# Minibinder interface review: a Planctomycetia cupin

The target is a cupin domain-containing protein from Planctomycetia.

Target sequence: MNCTRIDFGSAPWVTLADGAREKRVAFDGCAMRLLELQPPFREEDWCAKAHRGYVVDGAFDLEFRDRIESLRAGDGLHVESGPGQEHKAIVVGRVLLFLIE

Starting binder: NAEARMYQKVYDFAKWARKQGMTLEEFKPAIRAFLRANGETDPELFAKFAELGDSYFDSGLNI

In silico complex, binder last:
Amino acid sequence: MNCTRIDFGSAPWVTLADGAREKRVAFDGCAMRLLELQPPFREEDWCAKAHRGYVVDGAFDLEFRDRIESLRAGDGLHVESGPGQEHKAIVVGRVLLFLIE
Amino acid sequence: NAEARMYQKVYDFAKWARKQGMTLEEFKPAIRAFLRANGETDPELFAKFAELGDSYFDSGLNI
Repeated sequence: MNCTRIDFGSAPWVTLADGAREKRVAFDGCAMRLLELQPPFREEDWCAKAHRGYVVDGAFDLEFRDRIESLRAGDGLHVESGPGQEHKAIVVGRVLLFLIE
Repeated sequence: NAEARMYQKVYDFAKWARKQGMTLEEFKPAIRAFLRANGETDPELFAKFAELGDSYFDSGLNI
């Protein structure tokens, strides 16, 4: 059932990896996510997925092959998919992200 | 609680299915059979969990 209000407060956490968990609500053709990352979470492989979202709380770095982008609460995030856009999250403290995909 | 456990089961199943090399076309009937095998009989919950599973599978399962 789709609705105009999404109750993330009651949605359960799903563990994705050690130090990574999310709440996900899926709709026709998209999903809204609350993603929490914290130590010891570490990405081993480069990610090439697009991301669109907002840093709700905390901070993290997004490592690209040629640069690092530091993001903190209040920042928007837009990463396009594809070659040359490969990235890894560098997490040294807790960060909470809202993502749409 | 049982609903919260189903959220995790759906994610774990999608992760397993991708590791097996399923296509999305193969996954869609598989997650629905998984939900039936786990006793989900409420049509609204069934649809929610099937869509959630499809979302996890199609997303590639990571950040």

All structures here are predicted, and every outcome is computed from them rather than measured.

## Helix 1 along the target's P12–L16 stretch

The first candidate makes two binder edits, Y11W and N62D. Y11, in helix 1, packs against target V14 and L16 and hydrogen-bonds to the L16 backbone, while N62, in the terminal loop, grazes target R33 and K49. The pair ranks lower than the start, which remains the working design. W11 keeps the packing without the hydrogen bond, D62 rests on target C47 and K49, and binder Q8 leaves target V14. The missing bond may matter, but the edits cannot be judged separately.

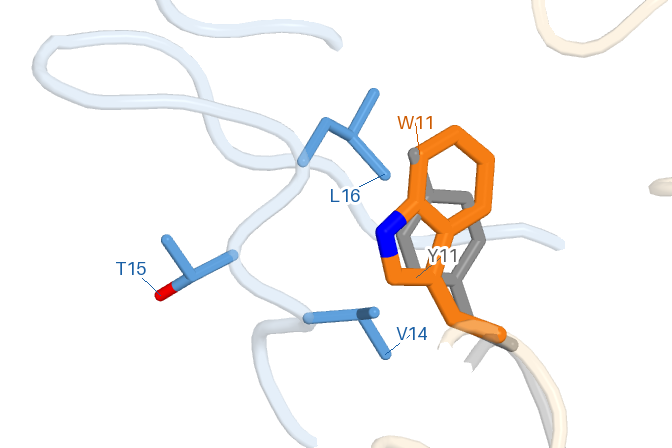
Y11W beside target V14, T15 and L16, with the old side chain gray, the new one orange and target residues blue. These views use one predicted model apiece and draw its polar contacts as dashes; the text counts only contacts that most of the models share.

Y7W replaces a helix 1 tyrosine lying against target P12 and V14. It is computed to be unfavorable and is dropped. The candidate has no reliable pose, perhaps because the larger ring lacks room.

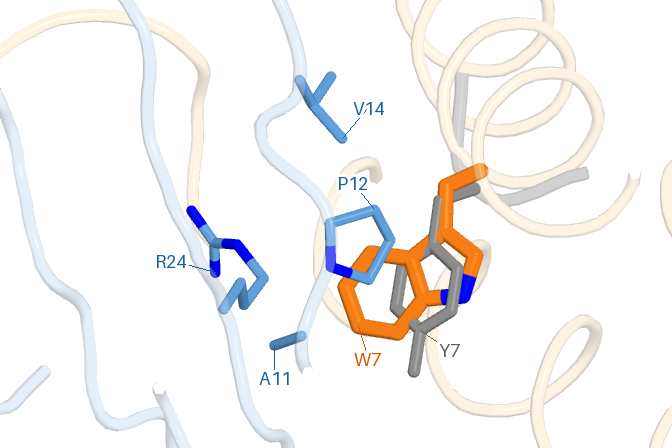
Y7W with target A11, P12, V14 and R24.

Q8N shortens the neighboring glutamine, which touches target V14 and hydrogen-bonds to the backbone of target T15. This candidate ranks far lower and is set aside. Its placement is uncertain; an amide one carbon shorter plausibly cannot reach that backbone.

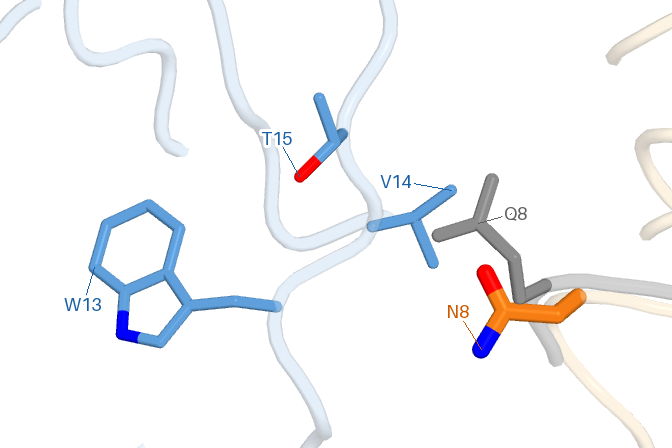
Q8N with target W13, V14 and T15.

## Helix 3 and the target's E22–D28 stretch

E51R reverses the charge of a helix 3 residue that packs against target A26 and F27 and hydrogen-bonds to the backbone of target D28. The edit is computed to be favorable and enters the working design. R51 keeps the packing but gives up the bond. Removing a negative charge near the acidic D28 may explain the gain.

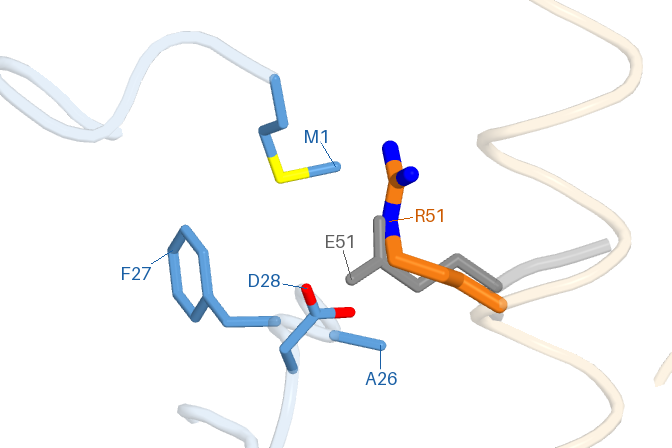
E51R with target M1, A26, F27 and D28.

Farther along the helix, Y56 lies against target E22 and R24 and hydrogen-bonds to E22. With Y56R the candidate ranks lower, so tyrosine stays. R56 forms a salt bridge to E22 but also sits near target R24 and R33, where repulsion probably outweighs it. Binder A4, Q8 and N62 lose contacts too.

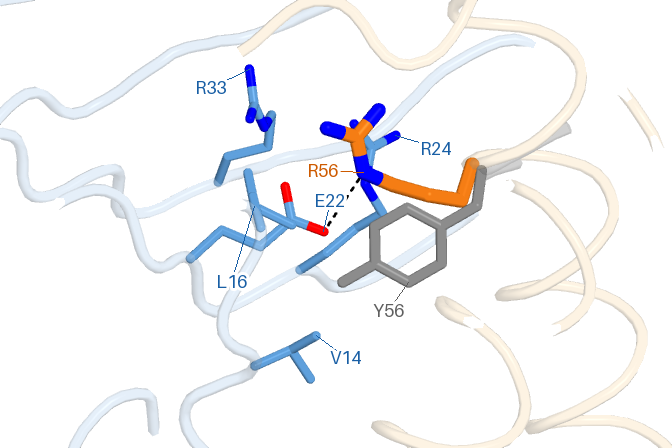
Y56R with target V14, L16, E22, R24 and R33.

The next candidate combines E26Q, at a helix 2 position with no lasting target contact, and Y56W, at the same tyrosine beside target E22 and R24. It ranks higher, and both edits are carried forward. W56 keeps the E22 hydrogen bond and packs against target V14 and R24, while Q26 stays out of contact. An indole offers both a broad face and a hydrogen-bond donor, which may suit this mixed surface, although its effect is not isolated from E26Q.

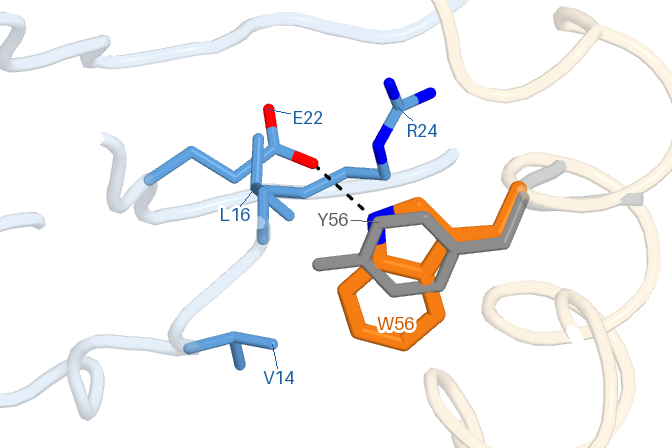
Y56W with target V14, L16, E22 and R24.

## The two helices around target V14 and R24

K15R changes a helix 1 lysine that only brushes target L16. The ranking is essentially unchanged, and the working design keeps lysine. R15 gains a hydrogen bond to the L16 backbone, so an added bond need not bring a predicted benefit.

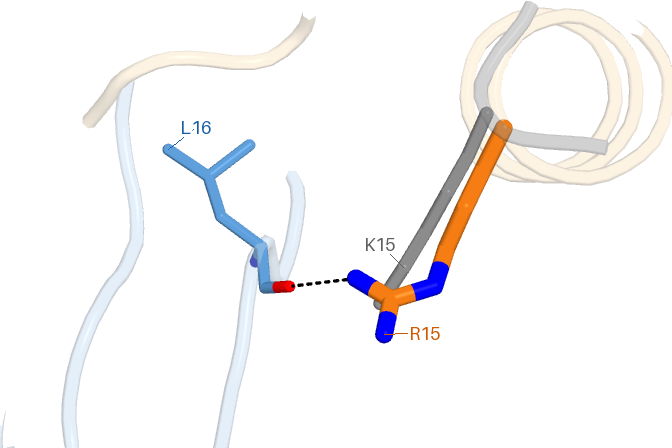
K15R with target L16.

Y7R puts a long, charged side chain in place of the ring on target P12 and V14. The edit is computed to be unfavorable and is not kept. R7 retains P12 and hydrogen-bonds to the backbone of target R24, but loses V14. Binder Q8 also leaves V14, while binder E3 reaches P12. Arginine's length and charge may fit this largely nonpolar spot poorly.

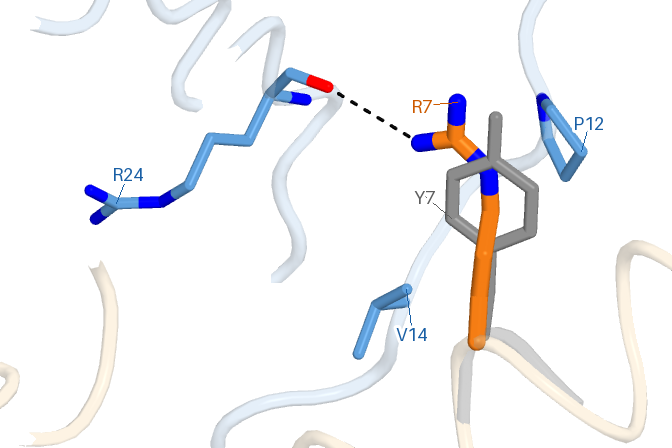
Y7R with target P12, V14 and R24.

Q8E and S59P come together. Q8 contacts target V14 and T15, including the T15 backbone bond, and S59, in helix 3, lightly touches target R24, K49 and E101. The pair ranks far lower and is discarded. No dependable pose emerges. Glutamate lacks glutamine's side-chain hydrogen-bond donor and proline can distort a helix, so either could be responsible.

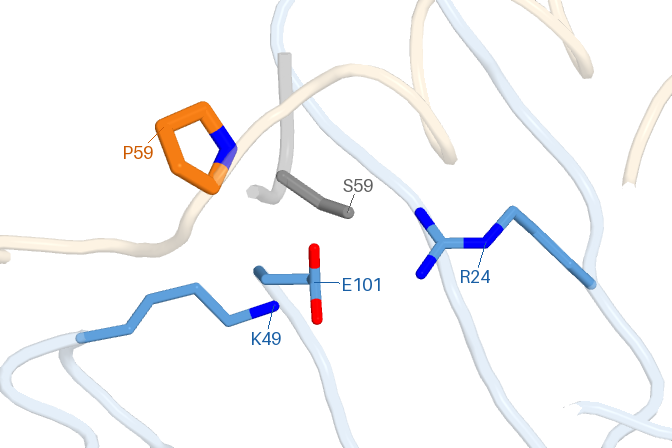
S59P, with the variant laid onto the earlier design's pose, beside target R24, K49 and E101.

W56E swaps the ring that covers target V14 and R24 and hydrogen-bonds to target E22 for an acid. This is computed to be strongly unfavorable, and tryptophan stays. The complex is no longer confidently predicted. Glutamate probably fails by removing both the packing surface and the donor while bringing negative charge toward E22.

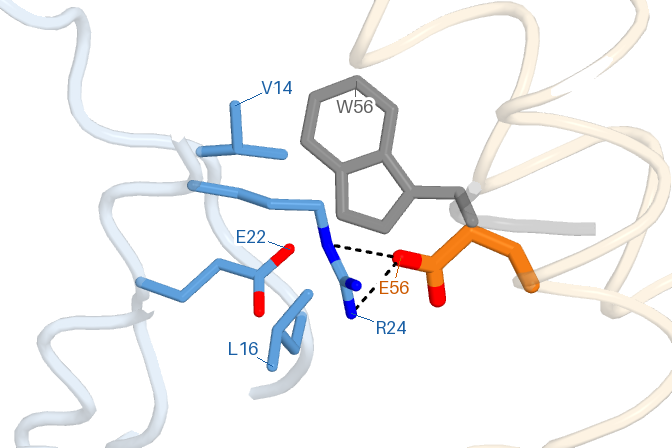
W56E with target V14, L16, E22 and R24.

A4W enlarges a helix 1 alanine that sits against target P12. The candidate ranks far below the working design and goes no further. It has no settled pose, which suggests that the helix passes too close to the target for an indole.

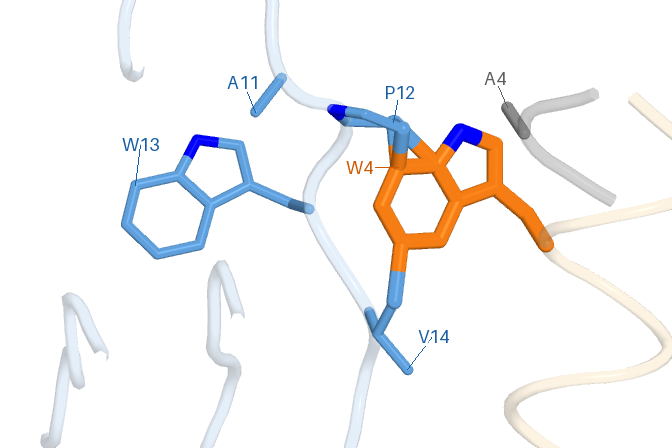
A4W with target A11, P12, W13 and V14.

Y7M is paired with R51L. Y7 packs against target P12 and V14, while R51 by now only skims target A26 and D28. Together the edits are computed to be unfavorable, and neither is adopted. M7 keeps the tyrosine's partners and L51 grazes A26; binder L52 gains A26 as binder Q8 loses V14. These small shifts do not reveal which edit is costly.

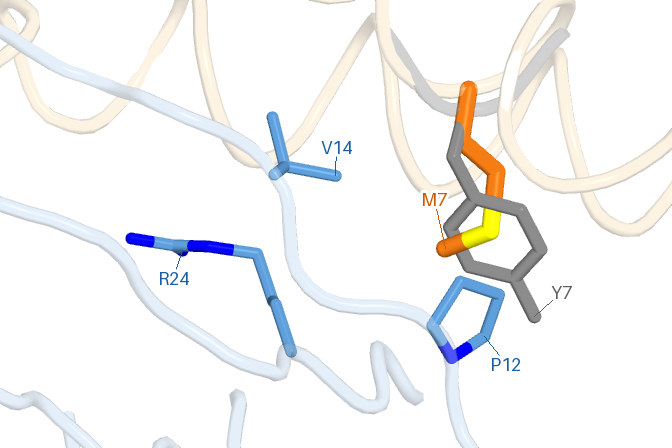
Y7M with target P12, V14 and R24.

## The R24 contact, the L16 stretch and the terminal loop

L52S replaces the helix 3 leucine that packs against target R24. It ranks lower, leaving leucine in place. S52 makes only glancing contact with target R24 and A26, and binder A4, Y7 and Q8 lose packing on target P12 or V14. Leucine may therefore help seat both helices.

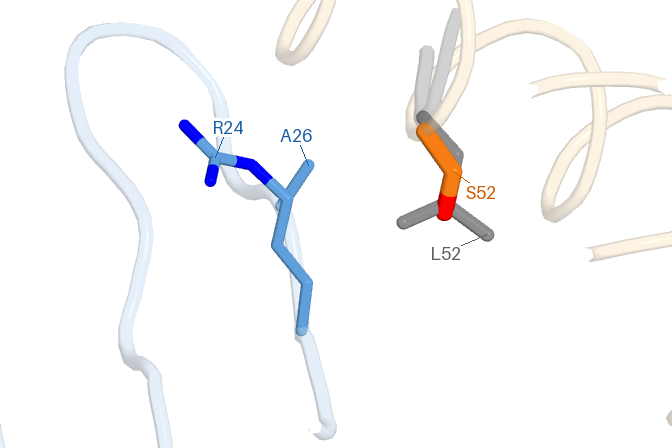
L52S with target R24 and A26.

L52I keeps the size of that side chain on target R24 but moves its branch toward the backbone. The edit is computed to be unfavorable and is passed over. I52 still packs against R24, yet binder A4 and Q8 lose target P12 and V14, respectively. Shape seems to matter here as well as hydrophobicity.

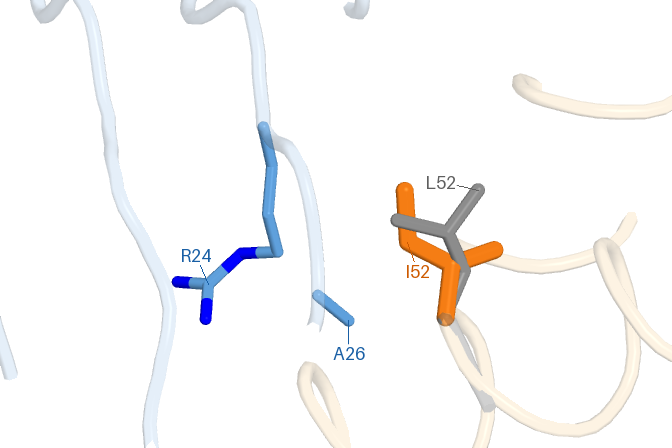
L52I with target R24 and A26.

Y11V trims the helix 1 ring that lies across target V14 and L16. The result ranks far lower, and Y11 is retained. The binder cannot be placed with confidence, plausibly because valine is too short to cover these nonpolar side chains and has no group to reach the backbone.

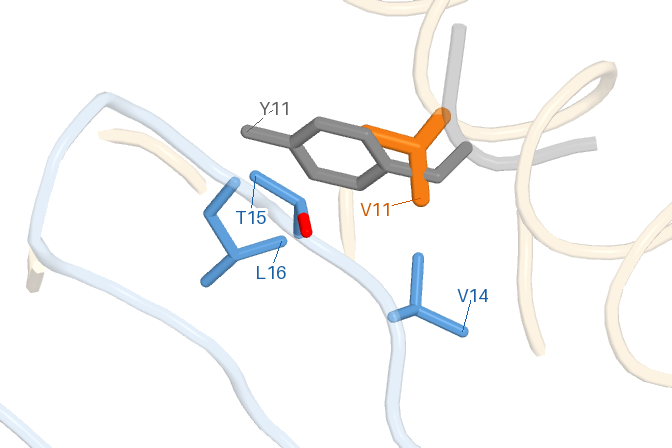
Y11V with target V14, T15 and L16.

N62Q lengthens the loop residue resting on target C47. It is computed to be about neutral, so asparagine remains. Q62 touches target K49 as well as C47, and the position appears to accept either amide.

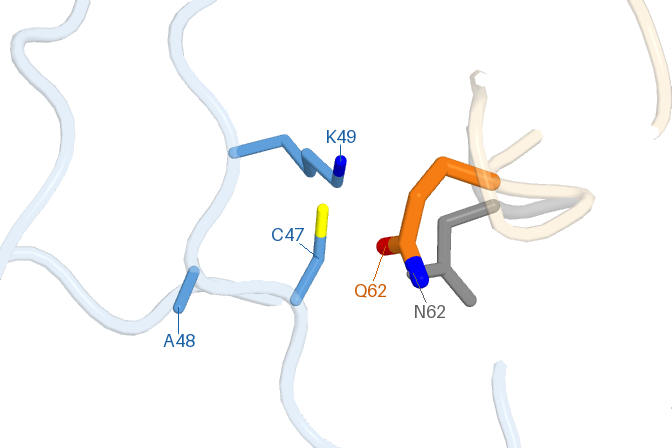
N62Q with target C47, A48 and K49.

Y7A removes the ring that packs against target P12 and V14. This candidate ranks higher and becomes the working design. A7 touches P12 but not V14, and binder E3 takes up a P12 contact as binder A4 loses its own. Given the results with tryptophan and arginine, a small, helix-favoring residue may let helix 1 settle more comfortably, though the contacts alone do not explain the gain.

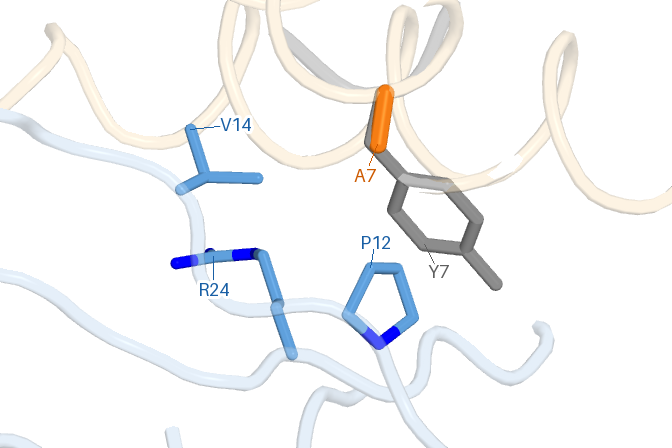
Y7A with target P12, V14 and R24.

L52V puts a shorter, branched side chain in place of the leucine on target R24. It is computed to be strongly unfavorable, and leucine is kept. V52 still contacts R24, binder R51 gains a hydrogen bond to the backbone of target A26, and binder I63 trades target A20 for L37. Valine may lack leucine's reach and suit the helix less well, but the contacts do not account for so large a drop.

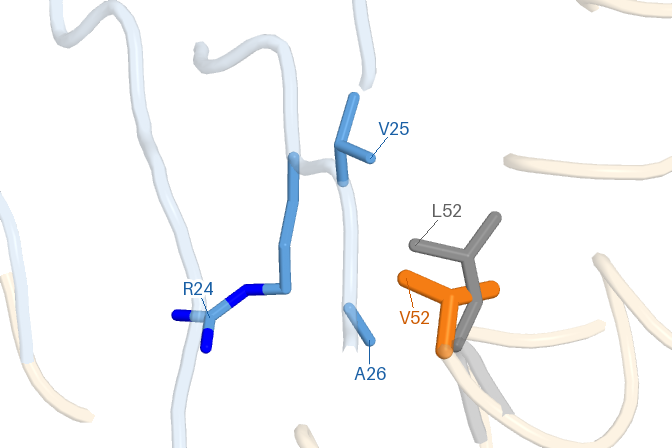
L52V with target R24, V25 and A26.

## The interface as a whole

The best design carries Y7A, E26Q, E51R and Y56W. It ranks far higher than the start, and its interface is confidently predicted.

Final binder: NAEARMAQKVYDFAKWARKQGMTLEQFKPAIRAFLRANGETDPELFAKFARLGDSWFDSGLNI

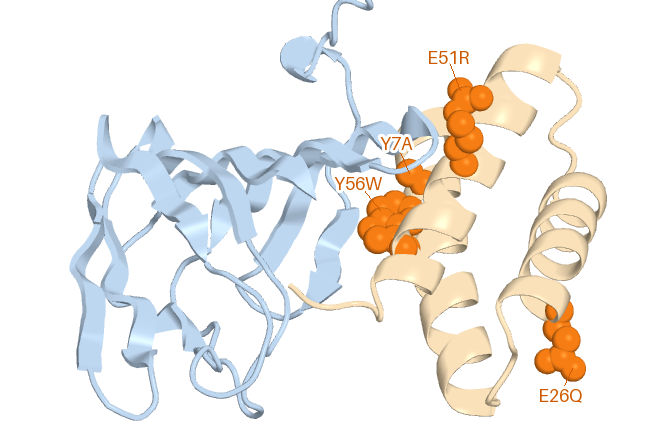
The whole final complex, with the target pale blue, the binder pale orange and side chains that differ from the start as orange spheres.

On binder helix 1, the predictions favor small residues at positions 4 and 7, near target P12. They favor glutamine at 8, reaching the target T15 backbone, and tyrosine at 11, covering target V14 and L16 and bonding to the L16 backbone.

On helix 3, they favor leucine at 52 against target R24, and an aromatic hydrogen-bond donor at 56 beside target E22 and R24, with tryptophan in the best design. Arginine is preferred to glutamate at 51, although it makes no steady contact in the final model. Binder S55 hydrogen-bonds to target R24, the backbone of binder S59 bonds to target K49, and binder I63 packs among target L16, A20, L35 and F41, but none of these is tested alone. Binder positions 15 and 62 tolerate the conservative edits tried.

The predictions argue against bulk at binder positions 4 and 7, shorter side chains at 8 and 11, serine or beta-branched residues at 52, and either charge at 56. On this target they appear to favor a well-fitting side chain over an extra hydrogen bond or salt bridge.